Nanobody Replacements Against a NIPSNAP Domain-Containing Protein

Target, a NIPSNAP domain-containing protein from Actinomycetes: MFYEIRTEHARPGRGAELARYLDETVIPLHREQGMQVVGSFTGAADTVVWIRRFEDDADRERILEAVHQDPRCAAPAAAVSALTSDPAATIRLVPTAGSALR

Starting nanobody (VHH): QVQLVESGGGLVQPGGSLRLSCAASGRGFSTLNMNWVRQPPGKGLEWVSGIGGKTGATTYADSVEGRFTIIRDNDKKMVYLQMTSLKTEDTAVYYCARTDPDQFGLHYEGQGTQVTVSS

Modelled complex:
């Protein structure tokens, strides 16, 4: 089990728009394919962060492939590309012993 | 990395037809989901059509369905967009793009090809 922190880099001034689009369209599509989305956040410099939880690498691969093959995801992928300036960054994390997230 | 090069754009009259081509180079073309996207003058990027690598399934934006056809040729590493019944609102720079499972977004690096529909 691990968490993945995904940081999206919106174009200047587009952070709020990207966050809204992620919340209203992108995250629901990922959840429909079984992704556990823990939360989403706006950050400094037009960044938007969302956090995903996976049981293992096989779970991650299965869910991302299901999203990739979903015909409803092509137009939203284009919309995300239009709103962002750089590829998303990801960091894999495992909870500490004292963490409330499991 | 797969490199993508667009061609076949031009000036056409409303109601006309045009066929865009996308030449791919590199490995793994046959497994990539391929797309056409466009950027109309003064507007943002919009998705036009897609074709699945594994499934071969085709999808179209509502604005082009029934008028455009996406075609892939894995042997030649080509994607085409056959456009018919062209309208002035189809005027745009057209890009060929791919999607990856790990990056929710479209990857496009070509210069695009200009389509201008005017009387």
């Amino acid at each position: 089990m691990f968490y993945e922190i995904r940081t999206e880099h919106a174009r200047p001034g587009r952070g709020a728009e990207l966050a809204r689009y992620l919340d209203e369209t992108v995250i629901p599509l990922h959840r429909e394919q079984g992704m556990q989305v823990v939360g989403s956040f706006t950050g400094a410099a037009d960044t938007v962060v969302w956090i995903r939880r996976f049981e293992d690498d096989a779970d991650r691969e299965r869910i991302l492939e299901a999203v990739h093959q979903d015909p409803r995801c092509a137009a939203p992928a284009a919309a995300v590309s239009a709103l962002t300036s750089d590829p998303a960054a990801t960091i894999r994390l495992v909870p500490t012993a004292g963490s409330a997230l499991r | 990395q797969v490199q993508l090069v667009e061609s076949g754009g031009g000036l056409v009259q409303p109601g006309g037809s045009l066929r865009l081509s996308c030449a791919a180079s590199g490995r793994g073309f046959s497994t990539l989901n391929m797309n056409w996207v466009r950027q109309p003058p003064g507007k943002g990027l919009e998705w036009v059509s897609g074709i699945g690598g594994k499934t071969g399934a085709t999808t179209y934006a509502d604005s082009v369905e029934g008028r455009f056809t996406i075609i892939r040729d894995n042997d030649k590493k080509m994607v085409y967009l056959q456009m018919t019944s062209l309208k002035t609102e189809d005027t745009a720079v057209y890009y060929c793009a791919r999607t990856d499972p790990d990056q929710f977004g479209l990857h496009y690096e070509g210069q695009g090809t200009q389509v201008t529909v005017s009387s």

The site is mostly helical. At the start, binder F104 sits among target V26, H30, V67, C73, P76, A77 and V80, while binder W47 and L106 cover an alanine-rich stretch. Binder N33 and P101 meet target H68, and binder K54 and D102 form salt bridges with target E65 and R60, respectively. Numbering is sequential along each chain and follows no antibody scheme, and every replacement is in the binder. All structures and effects here are computed, not measured, so real binding may differ.

Does F104Y improve binding to the target?

Prediction: No, it is a large regression. The phenylalanine occupies a largely nonpolar target pocket, whereas the tyrosine mutant cannot be placed reliably on the target. The pocket probably offers the added hydroxyl too little room or no hydrogen-bonding partner. The starting design remains the current lead.

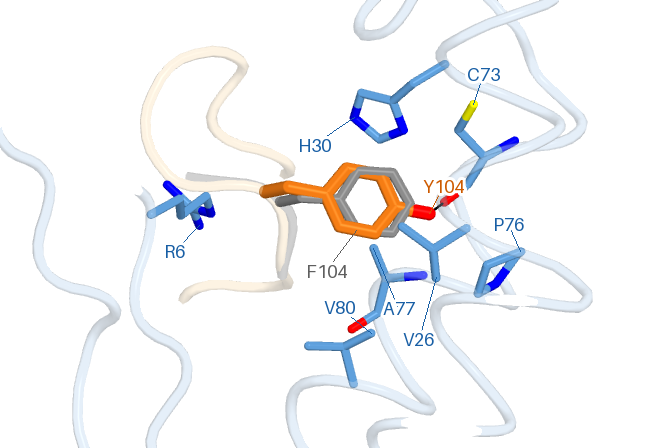
F104Y, with the old side chain in gray, the new one in orange, and target residues including V26, H30, C73 and V80 in blue. Only one of the repeated predictions is pictured each time, with dashes for its possible hydrogen bonds; a bond that most other predictions lack is treated as absent in the text.

How does N33Q/L106N rate as a change to binding?

Prediction: Harmful, most likely. Binder N33 hydrogen bonds to both the side chain and backbone of target H68, and binder L106 rests against target A77 and A78. The mutant has no dependable bound model. Glutamine may overreach the histidine, and asparagine may be too polar for the alanines, but their effects cannot be separated.

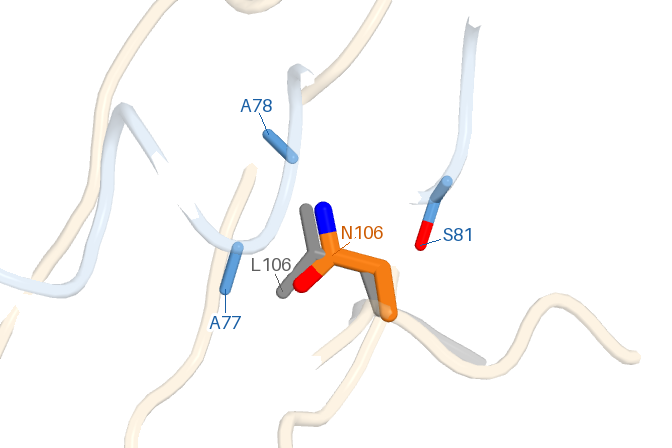
L106N beside target A77, A78 and S81.

Would L106H strengthen the binder's grip?

Prediction: No, it weakens the grip. Besides covering the two alanines, binder L106 hydrogen bonds through its backbone to target S81. With histidine, the binding arrangement becomes uncertain, perhaps because a polar ring is a poor match for the target's methyl groups.

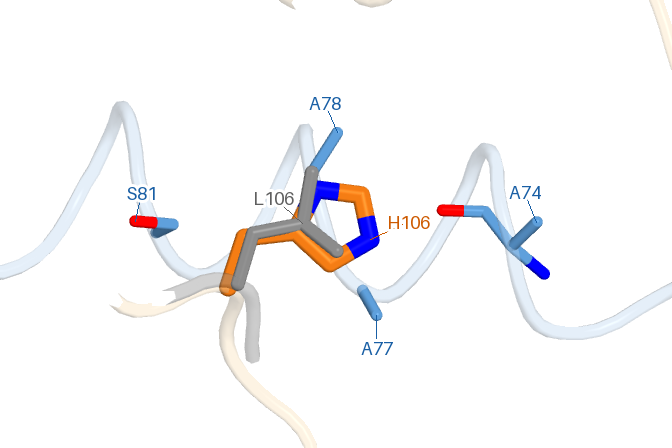
L106H with target A74, A77, A78 and S81.

Is the P101R mutant an improvement in binding?

Prediction: Yes, an improvement. Proline contacts only target H68. Arginine keeps that contact, lies along target L64 and forms salt bridges with target E61 and E65, so its long stem and positive tip appear to suit this acidic helix. Nearby, binder T99 meets target H68 and binder Q103 engages target R6 and P87, although binder D102 loses its bridge to target R60. This mutant becomes the current lead.

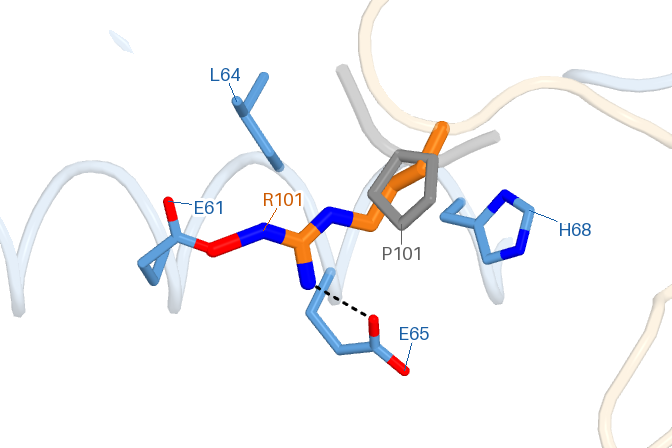
P101R with target E61, L64, E65 and H68.

How should D100T be rated for binding?

Prediction: Beneficial, most likely. Aspartate and threonine both merely graze target H68, so the contacts do not explain the gain. Removing a negative charge near an acidic helix is one possible reason. D100T joins P101R in the current lead.

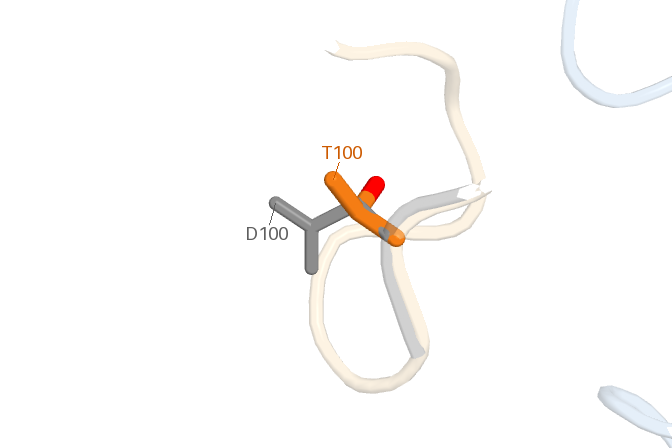
D100T, with no target residue near enough to be drawn.

Would F104H tighten the hold on the target?

Prediction: No, it loosens the hold greatly. Phenylalanine nestles against the target's valines and P76, while the histidine mutant yields no trustworthy complex. A smaller, more polar ring probably fills the pocket poorly and is costlier to remove from water.

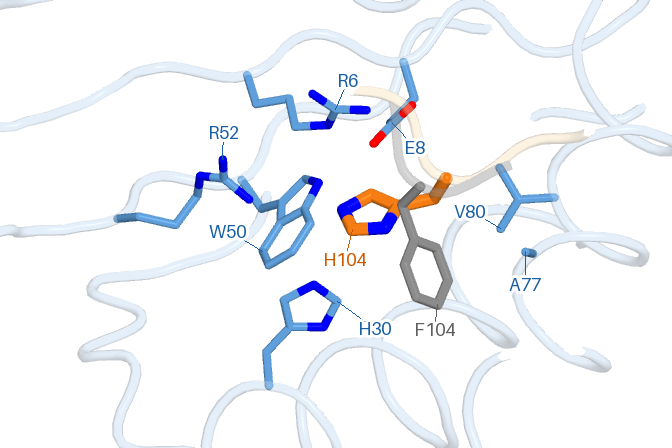
F104H with target residues including R6, E8, H30, A77 and V80.

Does R101E bind better than the current lead?

Prediction: No, it is a severe regression. Arginine pairs with target E61 and E65, despite the nearby positive charge of target R60. Glutamate leaves the binder's placement unresolved, plausibly because both acidic partners now repel it.

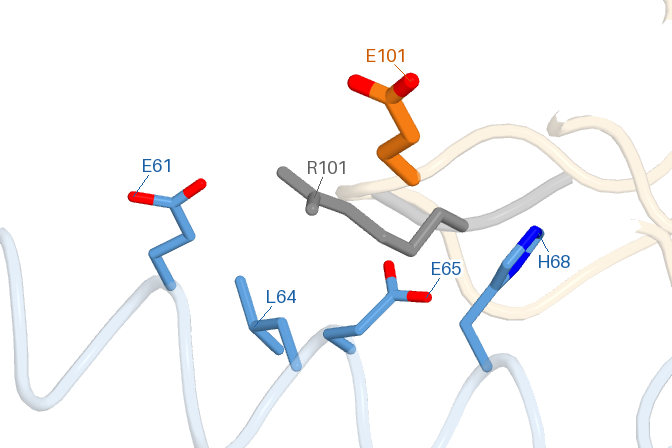
R101E with target E61, L64, E65 and H68.

What rating does Q103F earn for binding?

Prediction: Very harmful, most likely. Binder Q103 hydrogen bonds through its backbone to target R6, leans on target P87 and hydrogen bonds to the backbone of target A88. Phenylalanine only brushes target R6. Its ring cannot replace the amide's hydrogen bond, and its bulk may displace the loop.

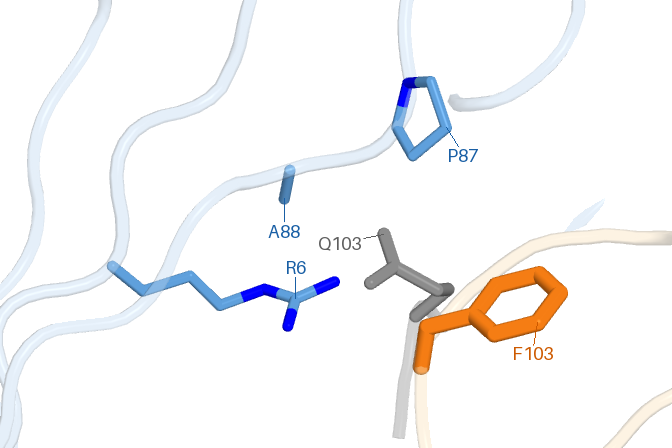
Q103F beside target R6, P87 and A88.

Would R101N give a firmer grip?

Prediction: No, a much weaker one. Asparagine still reaches target E61 and E65, but hydrogen bonds replace the salt bridges, and its shorter side chain misses target L64 and H68. Binder Q103 also lets go of target P87 and A88. Polarity alone seems a poor substitute for charge and length.

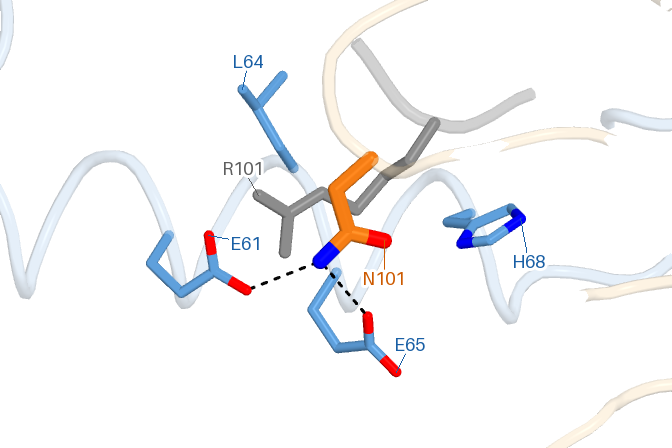
R101N with target E61, L64, E65 and H68.

Does D102W represent an improvement in binding?

Prediction: No, a major regression. Tryptophan settles against target E61, but the backbone hydrogen bond that binder D102 makes to target R6 disappears. Since either residue could supply that bond, the large ring probably pulls the loop out of position.

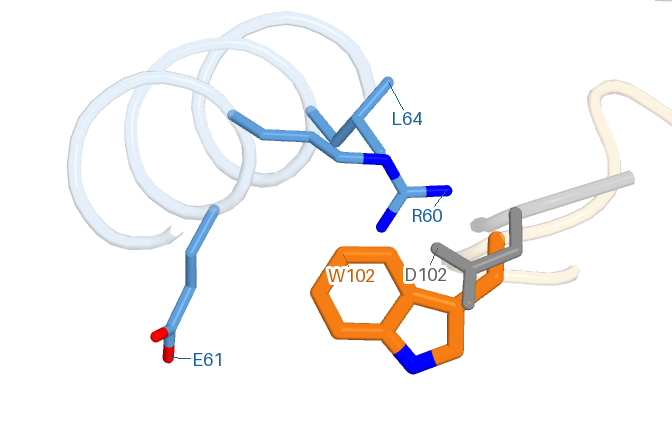
D102W near target R60, E61 and L64.

How does G52V/G105R rate as a modification to binding?

Prediction: Highly beneficial, most likely. Binder G52 has no lasting contact, and binder G105 only skims target A77 and S81. Valine now presses against target Q69 and P71. Arginine stretches over target V80, S81 and T84, hydrogen bonds to that threonine and forms a salt bridge with target E8, though it also approaches the like charge of target R6. Both replacements appear to fill unused space, and neither can be credited alone. The current lead now carries G52V/D100T/P101R/G105R.

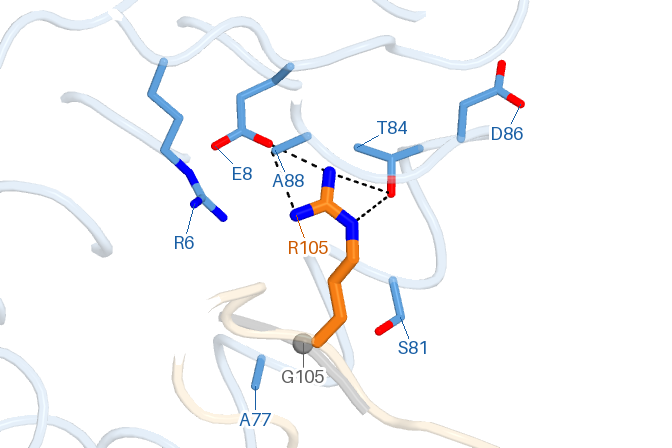
G105R with target residues including R6, E8, S81 and T84.

Would F104V strengthen binding?

Prediction: No, it weakens binding sharply. Of the whole target pocket surrounding phenylalanine, valine contacts only A77, and binder K54 loses its salt bridge with target E65. Valine is nonpolar but seems too short to fill the cavity.

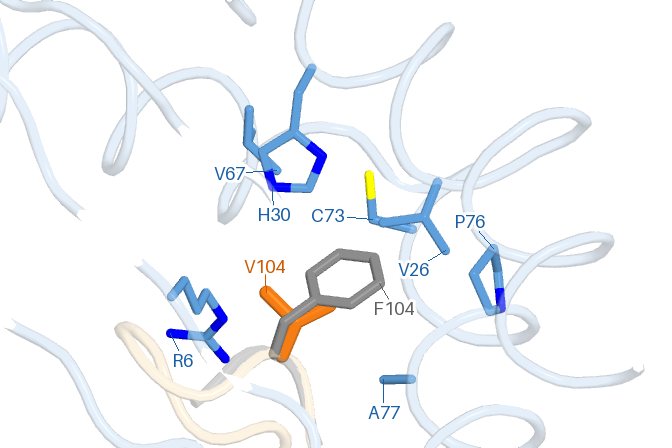
F104V with target residues including V26, H30, V67 and A77.

Does the Q103I mutant improve on the current lead?

Prediction: No, it falls far behind. Isoleucine preserves the backbone hydrogen bond to target R6 but gives up glutamine's contacts with target P87 and A88, including the hydrogen bond to the latter. Together with Q103F, this suggests that the amide side chain matters in its own right.

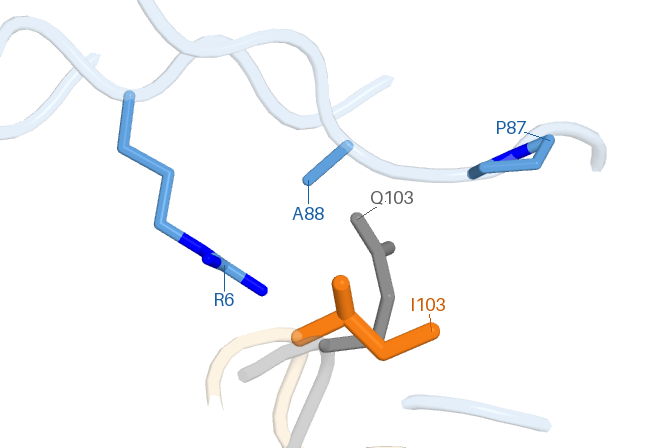
Q103I beside target R6, P87 and A88.

How should T59W be judged as a change to binding?

Prediction: Very harmful, most likely. Tryptophan rests on target P71 just as threonine does, but binder A57 loses its contact with that proline. The ring may crowd a closely fitted patch, though the contacts hardly account for so large a drop.

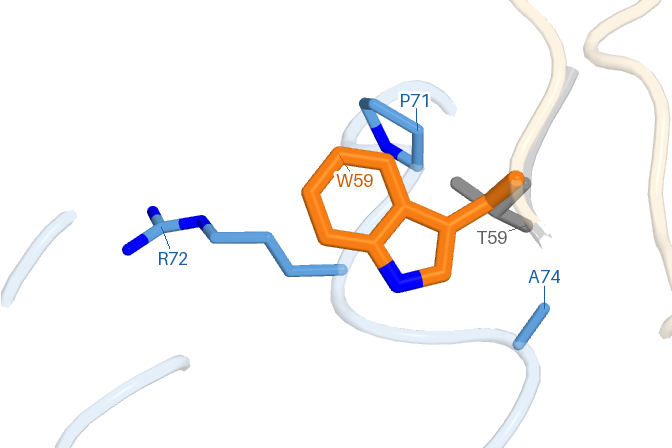
T59W near target P71, R72 and A74.

Would K54S/L106Y help the binder hold the target?

Prediction: No, the hold is far weaker. Serine gives up lysine's salt bridge with target E65 and scarcely reaches its other partner, target Q69. Tyrosine retains leucine's contacts and adds a hydrogen bond to the backbone of target A74. Despite some gains elsewhere, binder V52 leaves target Q69 and P71, and binder W47 leaves target A78. The lost charge, the larger ring or both could be responsible.

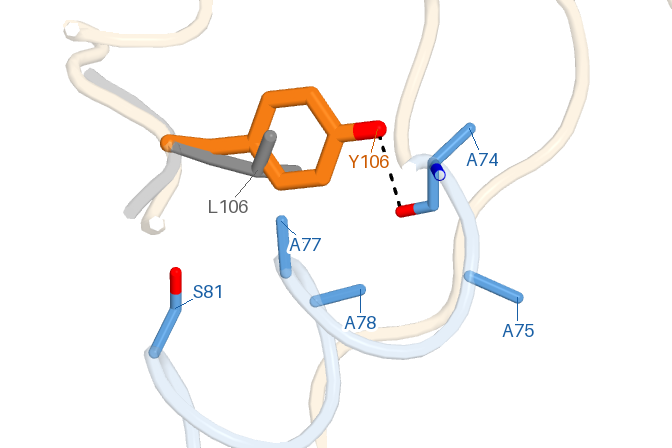
L106Y with target A74, A75, A77, A78 and S81.

Is F104I an improvement in binding?

Prediction: No, a large regression. Isoleucine touches target P76 and A77 but misses the rest of phenylalanine's pocket, and binder R101 slips off target L64. A branched side chain apparently cannot match the reach of the flat ring.

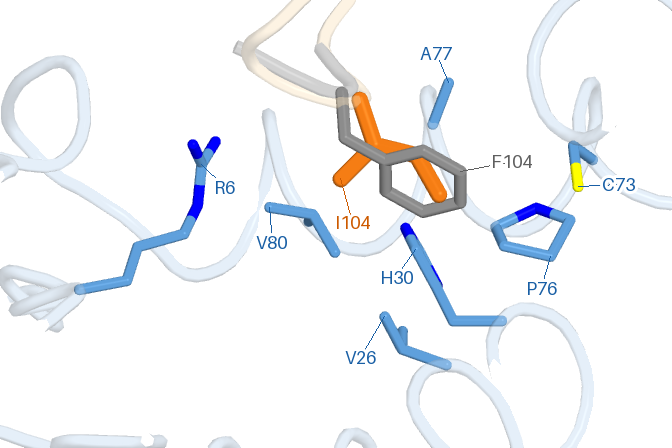
F104I with target residues including V26, H30, P76 and A77.

What rating does T100S/L106F receive for binding?

Prediction: Very harmful, most likely. Serine loses threonine's faint touch on target H68, while phenylalanine keeps leucine's contacts. The clearer changes are next door: binder T99 parts from target H68, and binder R105 loses its salt bridge with target E8. The loop may have shifted, and either replacement could be the cause.

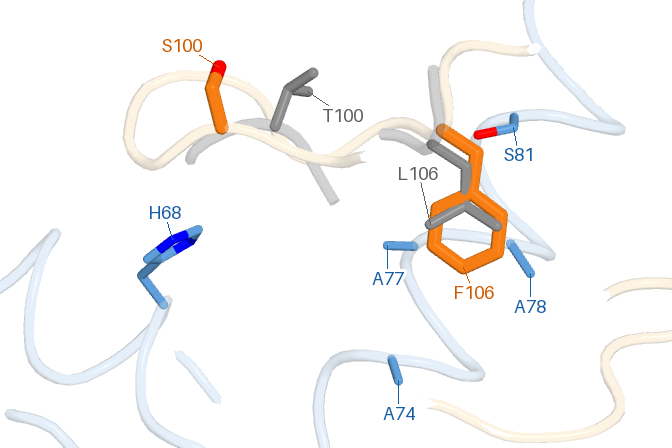
T100S/L106F with target H68, A74, A77, A78 and S81.

Would R101K strengthen the grip on the target?

Prediction: No, binding stays roughly where it is. Like arginine, lysine bridges to target E61 and E65 and lies against target L64 and H68. It avoids the close approach to target R60, with no evident benefit. A long, positive side chain of either kind seems sufficient, and the current lead keeps arginine.

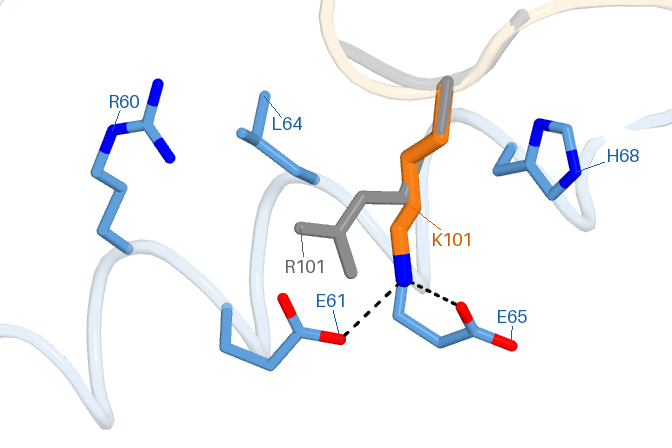
R101K with target R60, E61, L64, E65 and H68.

The best design overall carries G52V/D100T/P101R/G105R. Its interface is modelled with confidence, and it is predicted to bind far better than the start.

Final sequence: QVQLVESGGGLVQPGGSLRLSCAASGRGFSTLNMNWVRQPPGKGLEWVSGIVGKTGATTYADSVEGRFTIIRDNDKKMVYLQMTSLKTEDTAVYYCARTTRDQFRLHYEGQGTQVTVSS

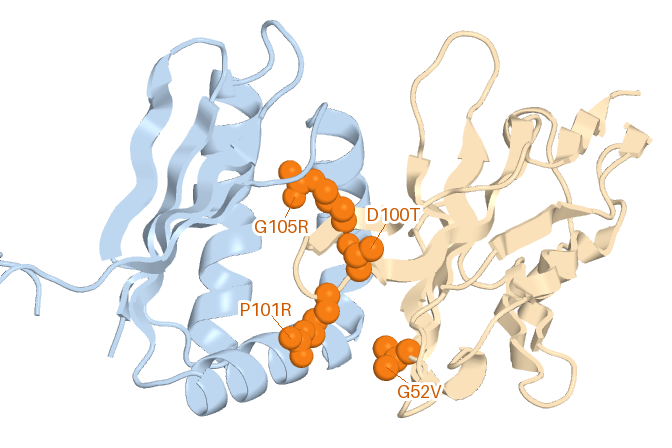
The whole final complex, with the target in pale blue, the binder in pale orange and the side chains that differ from the start as orange spheres.

For this target, the predictions favor a binder loop anchored by phenylalanine at 104, in the pocket around target V26, V67 and V80. They favor arginine or lysine at binder position 101 for target E61 and E65, glutamine at 103 for target P87 and A88, and leucine at 106 for the target's alanines. Binder position 100 does better with threonine than aspartate, and the backbones of binder D102 and Q103 should stay within reach of target R6. Binder V52 and R105 are favored as a pair, extending the interface over target P71 and toward target E8. Around them, the best design retains binder N33 at target H68, binder W47 on the alanine-rich stretch and binder K54 at target E65, although no mutant isolates these three.

The predictions argue against polar or smaller side chains at binder position 104, acidic or short ones at 101, nonpolar ones at 103, histidine at 106 and tryptophan at 59 or 102.